Reshaping a nanobody against FbpA

The starting design is a 123-residue nanobody set against the helices of Fur-regulated basic protein FbpA, from Bacillales.

Target sequence: MGILYESVIQQKRNILIKRLAELKISKAQSGKSIHECDYEELKYELVLASFREIDSEAAENIWY

Starting design: QVQLQESGGGLVQAGGSLRLSCTASGRTDNVVFEGWFRQAPGKDREFVAAIDESGRTRDNAGSVKGRFTISRDNAKNTVYLQMNSLKPEDTAVYYCAALQLYWSGDLLLTKYWGQGTQVTVSS

The predicted pose of the binder on its target:
């Protein structure tokens, strides 16, 4: 149970880091590497990136 | 699953103040971001301000320069945008936005937008 729980947390961090890297994001707003960020920091960075991607790419989202 | 309802828009003279509200309803668990975007005629939608589930805030310092303050009342599921020292260039439709983040094997992200509320700042 504890080993599985720690594995789940590491998996979540790894997924967030992968998603941020796919968006060409290697550093947090603070300048800290995404590999040094904790789960909450990574989550925040992905949130910002998700909205920034919509504003820059999805024309249909702009002209509802 | 989340509904966002904006209110508080209207006409205001330059230098004035206005407070926008965004009330969330439905399944609001796992909302990790609530914020405001705006779109002026002929321009792209731009970020204004946001608050996360821990209460940390951000704003677009380049455009709002600390004139806007975002806050949240968790008891009412409502986020406020206090807009001060308004300028004609703040004229836009203001949209509330939220992001839900679920873990269901993989990461699921769902973005929600309100209908928008008009803010018009006269010179």
């Amino acid at each position: 149970m504890g080993i599985l729980y720690e594995s789940v947390i590491q998996q979540k961090r790894n997924i967030l880091i992968k998603r941020l890297a796919e968006l060409k994001i290697s550093k947090a707003q603070s300048g800290k590497s995404i590999h040094e960020c904790d789960y909450e920091e990574l989550k925040y960075e992905l949130v910002l990136a998700s909205f920034r991607e919509i504003d820059s790419e999805a024309a249909e989202n702009i002209w509802y | 699953q989340v509904q966002l309802q904006e209110s508080g828009g209207g006409l205001v003279q330059a230098g004035g103040s206005l407070r926008l509200s965004c009330t969330a309803s439905g399944r609001t668990d796992n909302v990790v971001f609530e914020g405001w975007f705006r779109q002026a005629p002929g321009k792209d939608r731009e970020f204004v301000a946001a608050i996360d589930e821990s209460g940390r805030t951000r704003d677009n310092a380049g455009s709002v320069k600390g004139r806007f303050t975002i806050s949240r009342d968790n008891a009412k599921n409502t986020v406020y945008l206090q807009m001060n020292s308004l300028k004609p260039e703040d004229t836009a439709v203001y949209y509330c936005a939220a992001l839900q983040l679920y873990w269901s094997g993989d990461l699921l992200l769902t973005k929600y937008w309100g209908q928008g509320t008009q803010v018009t700042v006269s010179s």

Numbering runs sequentially along each chain, not by an antibody scheme. The binder's CDR3 loop rests W103 on target K12, I15 and L16, while binder F33, F37, A97, L99, K111 and W113 gather around target F51. From CDR2, E53 and R58 reach target K43 and Y44, respectively. All structures here, and all gains or losses in binding, are computed rather than measured.

Each design modifies the running best, initially the starting design. Changes always refer to the binder.

Binder V32, in CDR1, only grazes target K43 and V47. What does V32D do?

Prediction: Computed binding stays about level, and the change is not kept. The pose shifts, and the aspartate merely brushes target K43, forming no salt bridge.

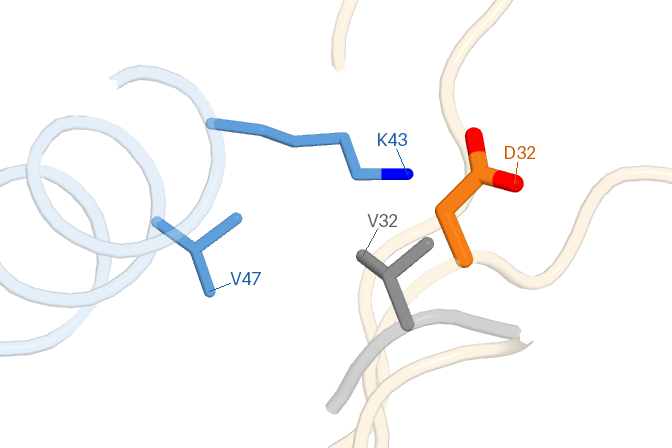
V32D beside target K43 and V47, with the old side chain gray, the new one orange and target residues blue. Only one of the repeated predictions is pictured each time, with dashes for its possible hydrogen bonds; some don't hold up in repeat predictions, and the text doesn't count them.

Binder R58 lies against target Y44 and hydrogen-bonds to it, while binder L101 touches target K43. How does R58V+L101Y fare?

Prediction: The pair is predicted to be harmless, but is not adopted. In a shifted pose, the valine meets target Q29 and L48, and the tyrosine finds no steady partner. New packing by binder F33 and F37 may offset the loss of E53's salt bridge.

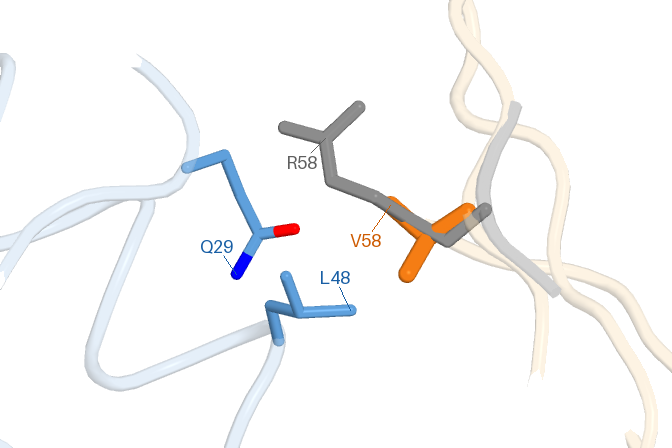
R58V near target Q29 and L48, with the old binder laid onto the new pose.

What if V32A shrinks the valine that skims target K43 and V47?

Prediction: Expected affinity hardly moves, so the starting design stays. The alanine just reaches target V47, suggesting that this position contributes little so far.

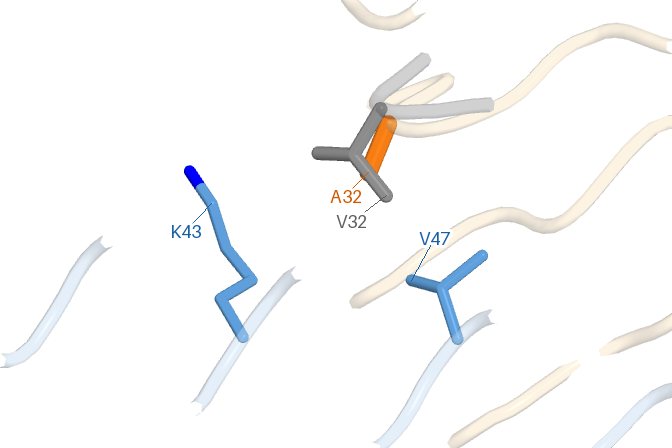
V32A beside target K43 and V47.

Binder F33 presses on target V47 and F51, whereas binder T57 has no steady contact. What comes of F33G+T57S?

Prediction: Computed binding goes up, making this the running best. The glycine scarcely touches the ring's former partners, but the serine meets target Y44, and binder V32, F47 and A50 gain packing on target V47, R52 and F51, respectively. Less bulk may let the surfaces settle together, though neither change is tested alone.

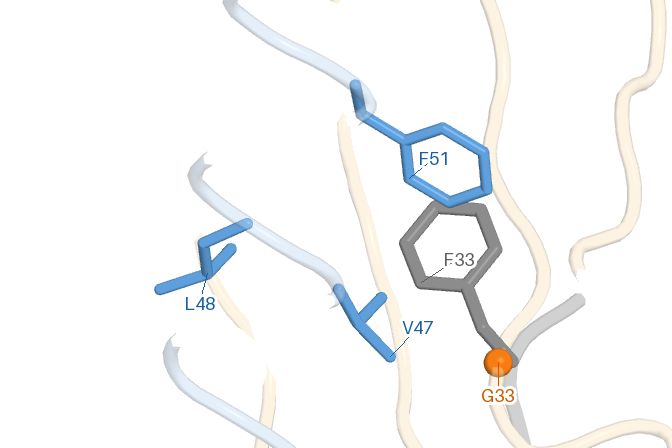
F33G beside target V47, L48 and F51.

Binder G33 now grazes target V47 and F51. Binder W103 covers target K12, I15, L16 and Y39, hydrogen-bonding to the last. What about G33V+W103F?

Prediction: This is a far poorer predicted binder and is dropped. No reliable pose emerges, so contacts cannot explain the result.

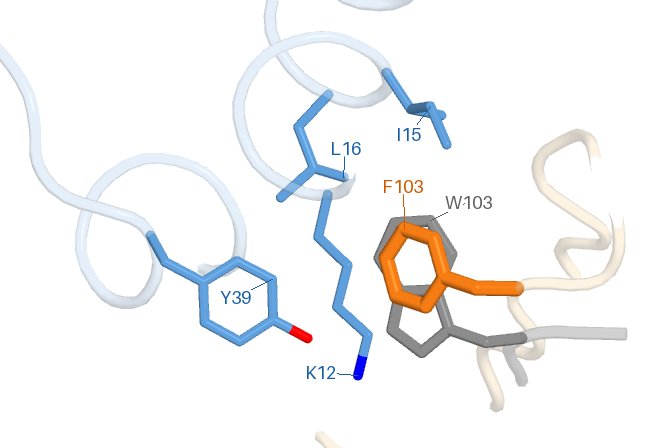
W103F with target K12, I15, L16 and Y39.

W103F+L109E replaces the same tryptophan, along with a leucine resting on target L46. Which way does binding go?

Prediction: The pair is expected to enhance affinity and is carried forward. Binder F103 retains the tryptophan's packing without its hydrogen bond. Binder E109 still touches target L46 and adds a salt bridge to target R19, a plausible source of the gain.

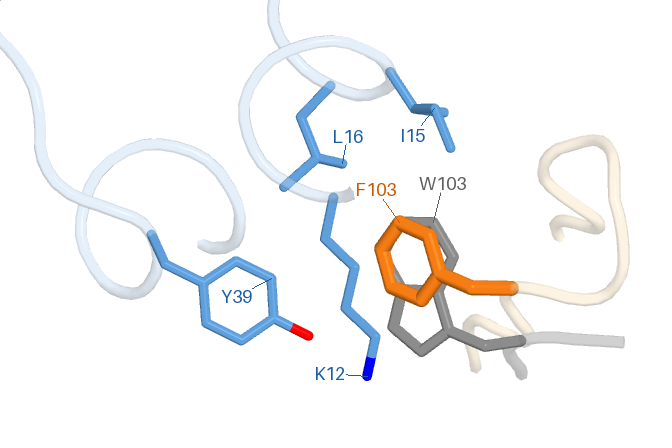
W103F with target K12, I15, L16 and Y39.

Binder G35 lightly touches target F51, and binder F103 sits on target K12, I15, L16 and Y39. What follows from G35R+F103Y?

Prediction: Computed binding drops sharply, and the pair is discarded. With no dependable pose, crowding by the long arginine is only a guess.

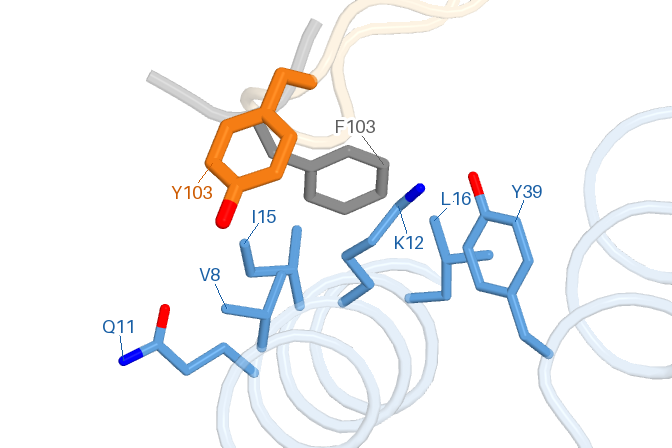
F103Y with target V8, Q11, K12, I15, L16 and Y39.

What happens when G35F alone puts a ring on that glycine next to target F51?

Prediction: The change is predicted to be very harmful, so glycine stays. The ring does contact target V47 and F51, but probably takes up room the target helix needs. Added contacts need not mean a better fit.

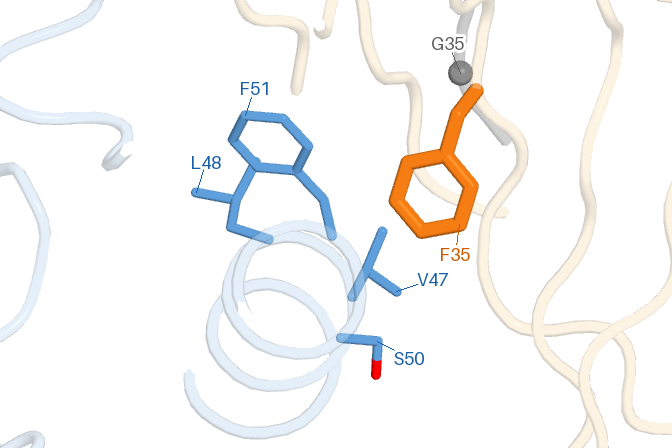
G35F beside target V47, L48, S50 and F51.

Binder E53 forms a salt bridge with target K43 but lies near the like-charged target E40. How does the neutralizing E53N fare?

Prediction: Computed binding is essentially unchanged, and E53 is retained. The asparagine has no steady contact, so losing both an attraction and a repulsion may cancel out.

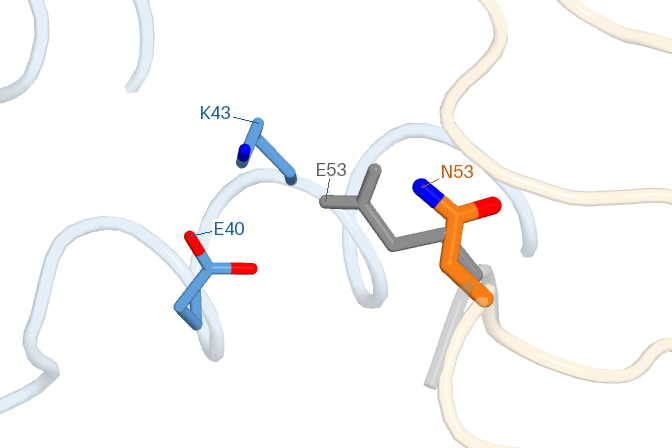
E53N near target E40 and K43.

Binder D59 lies against target Y44 and L48, hydrogen-bonding to Y44 through backbone and side chain. What does D59N bring?

Prediction: It is predicted to be helpful and joins the running best. The asparagine preserves those contacts and adds target Y64, while binder framework residues F37, D44 and F47 gain target I54, S56 and D55, respectively. A neutral amide is probably easier to bury here than a charge.

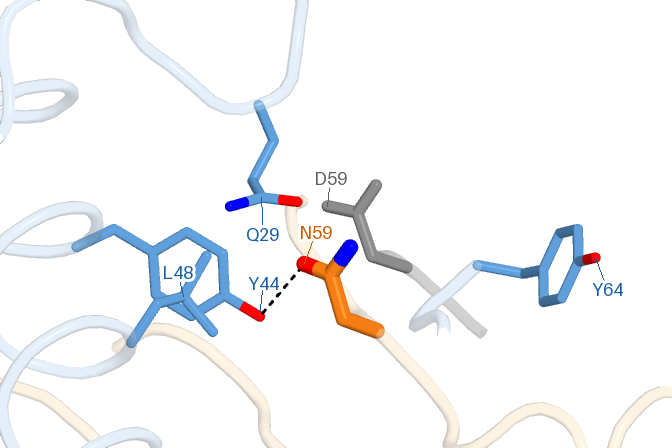
D59N among target Q29, Y44, L48 and Y64.

Binder D52 also leans on target Y44. Does the extra carbon of D52E matter?

Prediction: It is expected to reduce affinity greatly and is rejected. The glutamate still meets target Y44 but approaches target E40, and several framework contacts vanish. Charge repulsion is a likely cause.

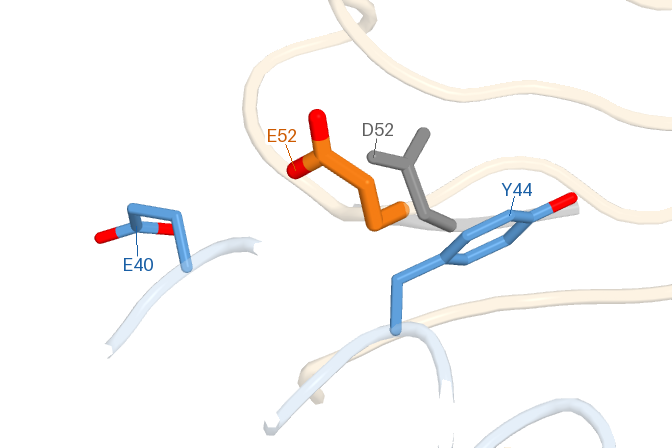
D52E near target E40 and Y44.

Binder E109 touches target L46 and pairs with target R19. What if E109L restores the original leucine?

Prediction: Computed binding goes down, so glutamate remains. The leucine holds target L46 but loses the salt bridge, and a new backbone hydrogen bond from binder L107 to target R19 apparently cannot compensate. This reversal supports a role for E109 in the earlier paired gain.

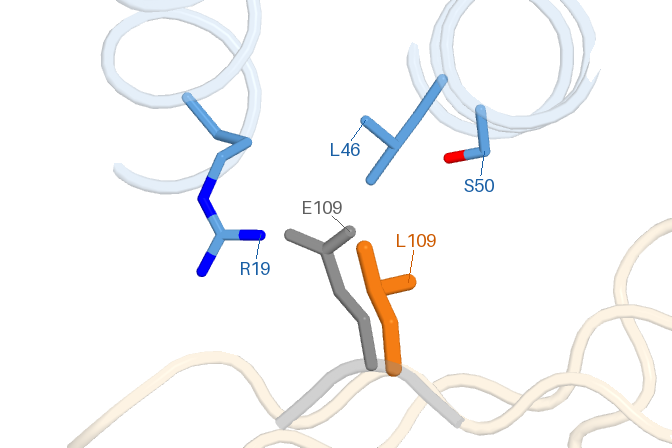
E109L beside target R19, L46 and S50.

Binder L99 nestles against target L46 and V47. How does the larger L99W compare?

Prediction: It makes a poorer predicted binder and is set aside. The tryptophan touches target V47 and S50, but both it and binder E109 lose target L46. Leucine seems to match this surface better.

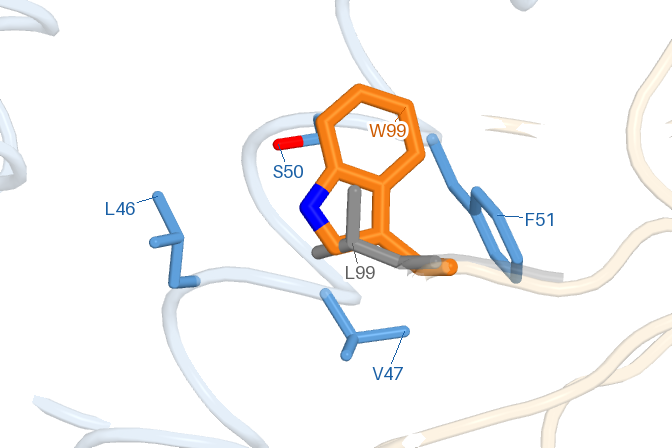
L99W beside target L46, V47, S50 and F51.

Binder G33 just brushes target V47, and binder D52 contacts target Y44. What is the effect of G33W+D52L?

Prediction: Expected affinity falls steeply, and neither change is kept. The tryptophan covers target V47 and F51 and hydrogen-bonds to target S50, while the leucine touches target Y44 and W63. Yet the pose shifts and framework contacts are lost, suggesting that the bulk displaces the binder.

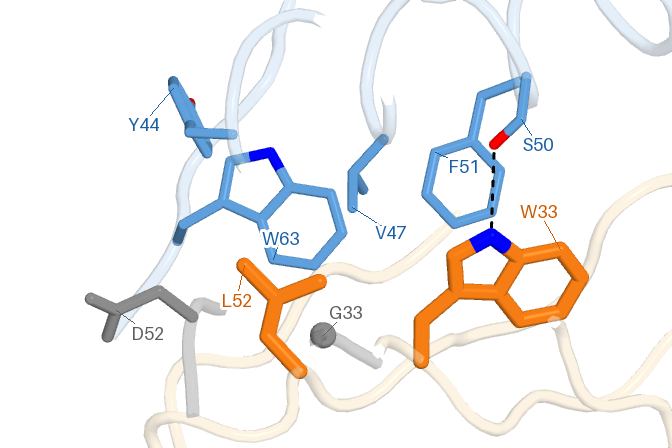
G33W+D52L with target Y44, V47, S50, F51 and W63.

Binder A50 touches target F51 and makes a backbone hydrogen bond to target Y44. Binder R58 now only skims target Y44 and Y64. Where does A50V+R58I lead?

Prediction: The pair is predicted to be harmful and is left behind. The valine keeps target F51 but loses the hydrogen bond, and the isoleucine meets target Q29 and L48. Binder S57 also leaves target Y44, so disruption around that tyrosine may be responsible.

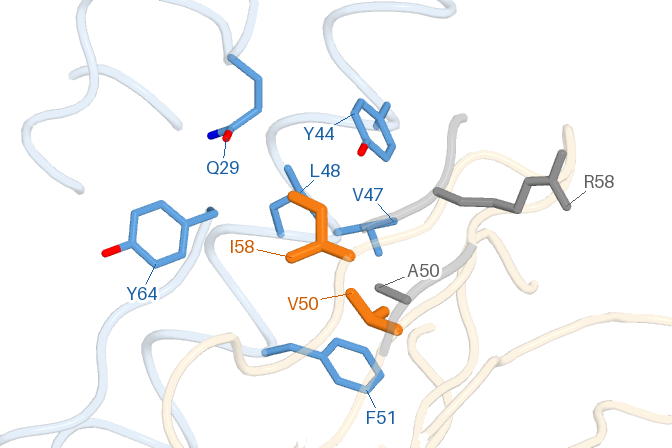
A50V+R58I with target Q29, Y44, V47, L48, F51 and Y64.

Binder G33 and G35 make faint contact with target V47 and F51, respectively. What happens with G33T+G35K?

Prediction: Computed binding goes far down, and both glycines stay. Both new side chains reach target V47, and the lysine also meets target F51, but the pose moves and binder F47 loses target F51 and W63. Crowding again seems likely.

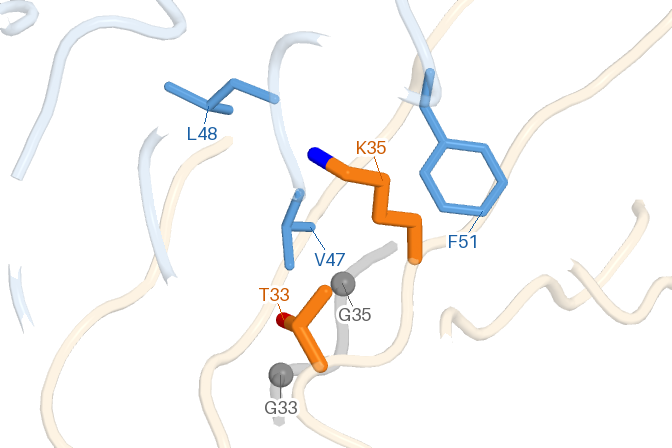
G33T+G35K beside target V47, L48 and F51.

Binder E34 hardly touches target F51, and binder R58 grazes target Y44 and Y64. How does E34I+R58I turn out?

Prediction: It is expected to reduce affinity, so the running best stands. Binder I34 remains peripheral and I58 meets target L48, while binder A50 and S57 lose their hold on target Y44. The same losses accompany A50V+R58I, which implicates the shared change without isolating it.

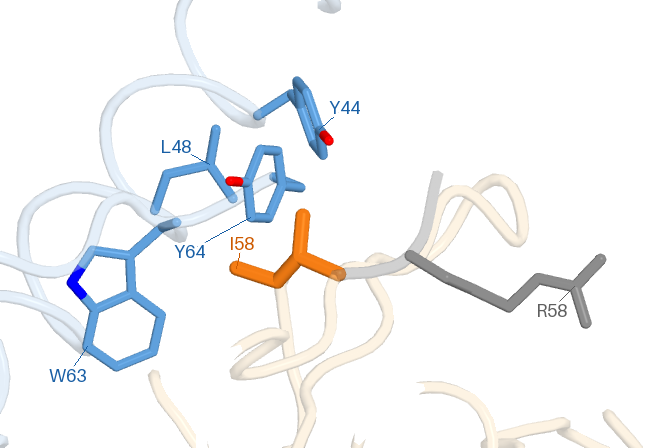
R58I near target Y44, L48, W63 and Y64, with the old binder laid onto the new pose.

The best design overall carries F33G+T57S+D59N+W103F+L109E. It is a far better predicted binder than the start, with a confidently modelled interface.

Final design: QVQLQESGGGLVQAGGSLRLSCTASGRTDNVVGEGWFRQAPGKDREFVAAIDESGRSRNNAGSVKGRFTISRDNAKNTVYLQMNSLKPEDTAVYYCAALQLYFSGDLLETKYWGQGTQVTVSS

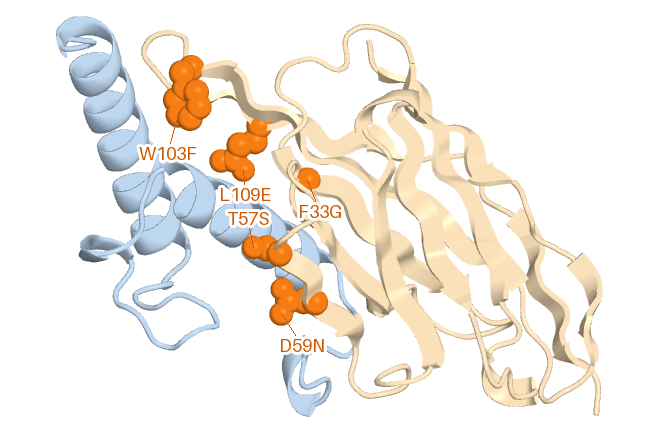
The whole final complex, with the target pale blue, the binder pale orange and side chains that differ from the start as orange spheres.

The predictions favor a binder that leaves room for target V47 and F51, with glycines at binder positions 33 and 35; the evidence is more direct for 35. Binder F37, F47, A50 and A97 supply the hydrophobic packing around target F51. At target Y44, they favor compact polar residues, namely binder D52, S57 and a neutral N59, along with the backbone hydrogen bond from binder A50.

In CDR3, they favor an aromatic ring at 103 against target K12, I15, L16 and Y39, leucine at 99 against target L46 and V47, and glutamate at 109 to pair with target R19. They disfavor bulk at binder positions 35 and 99, a longer acid at 52 near target E40, and changes that gain local contacts at the expense of the framework's fit or the grip on target Y44.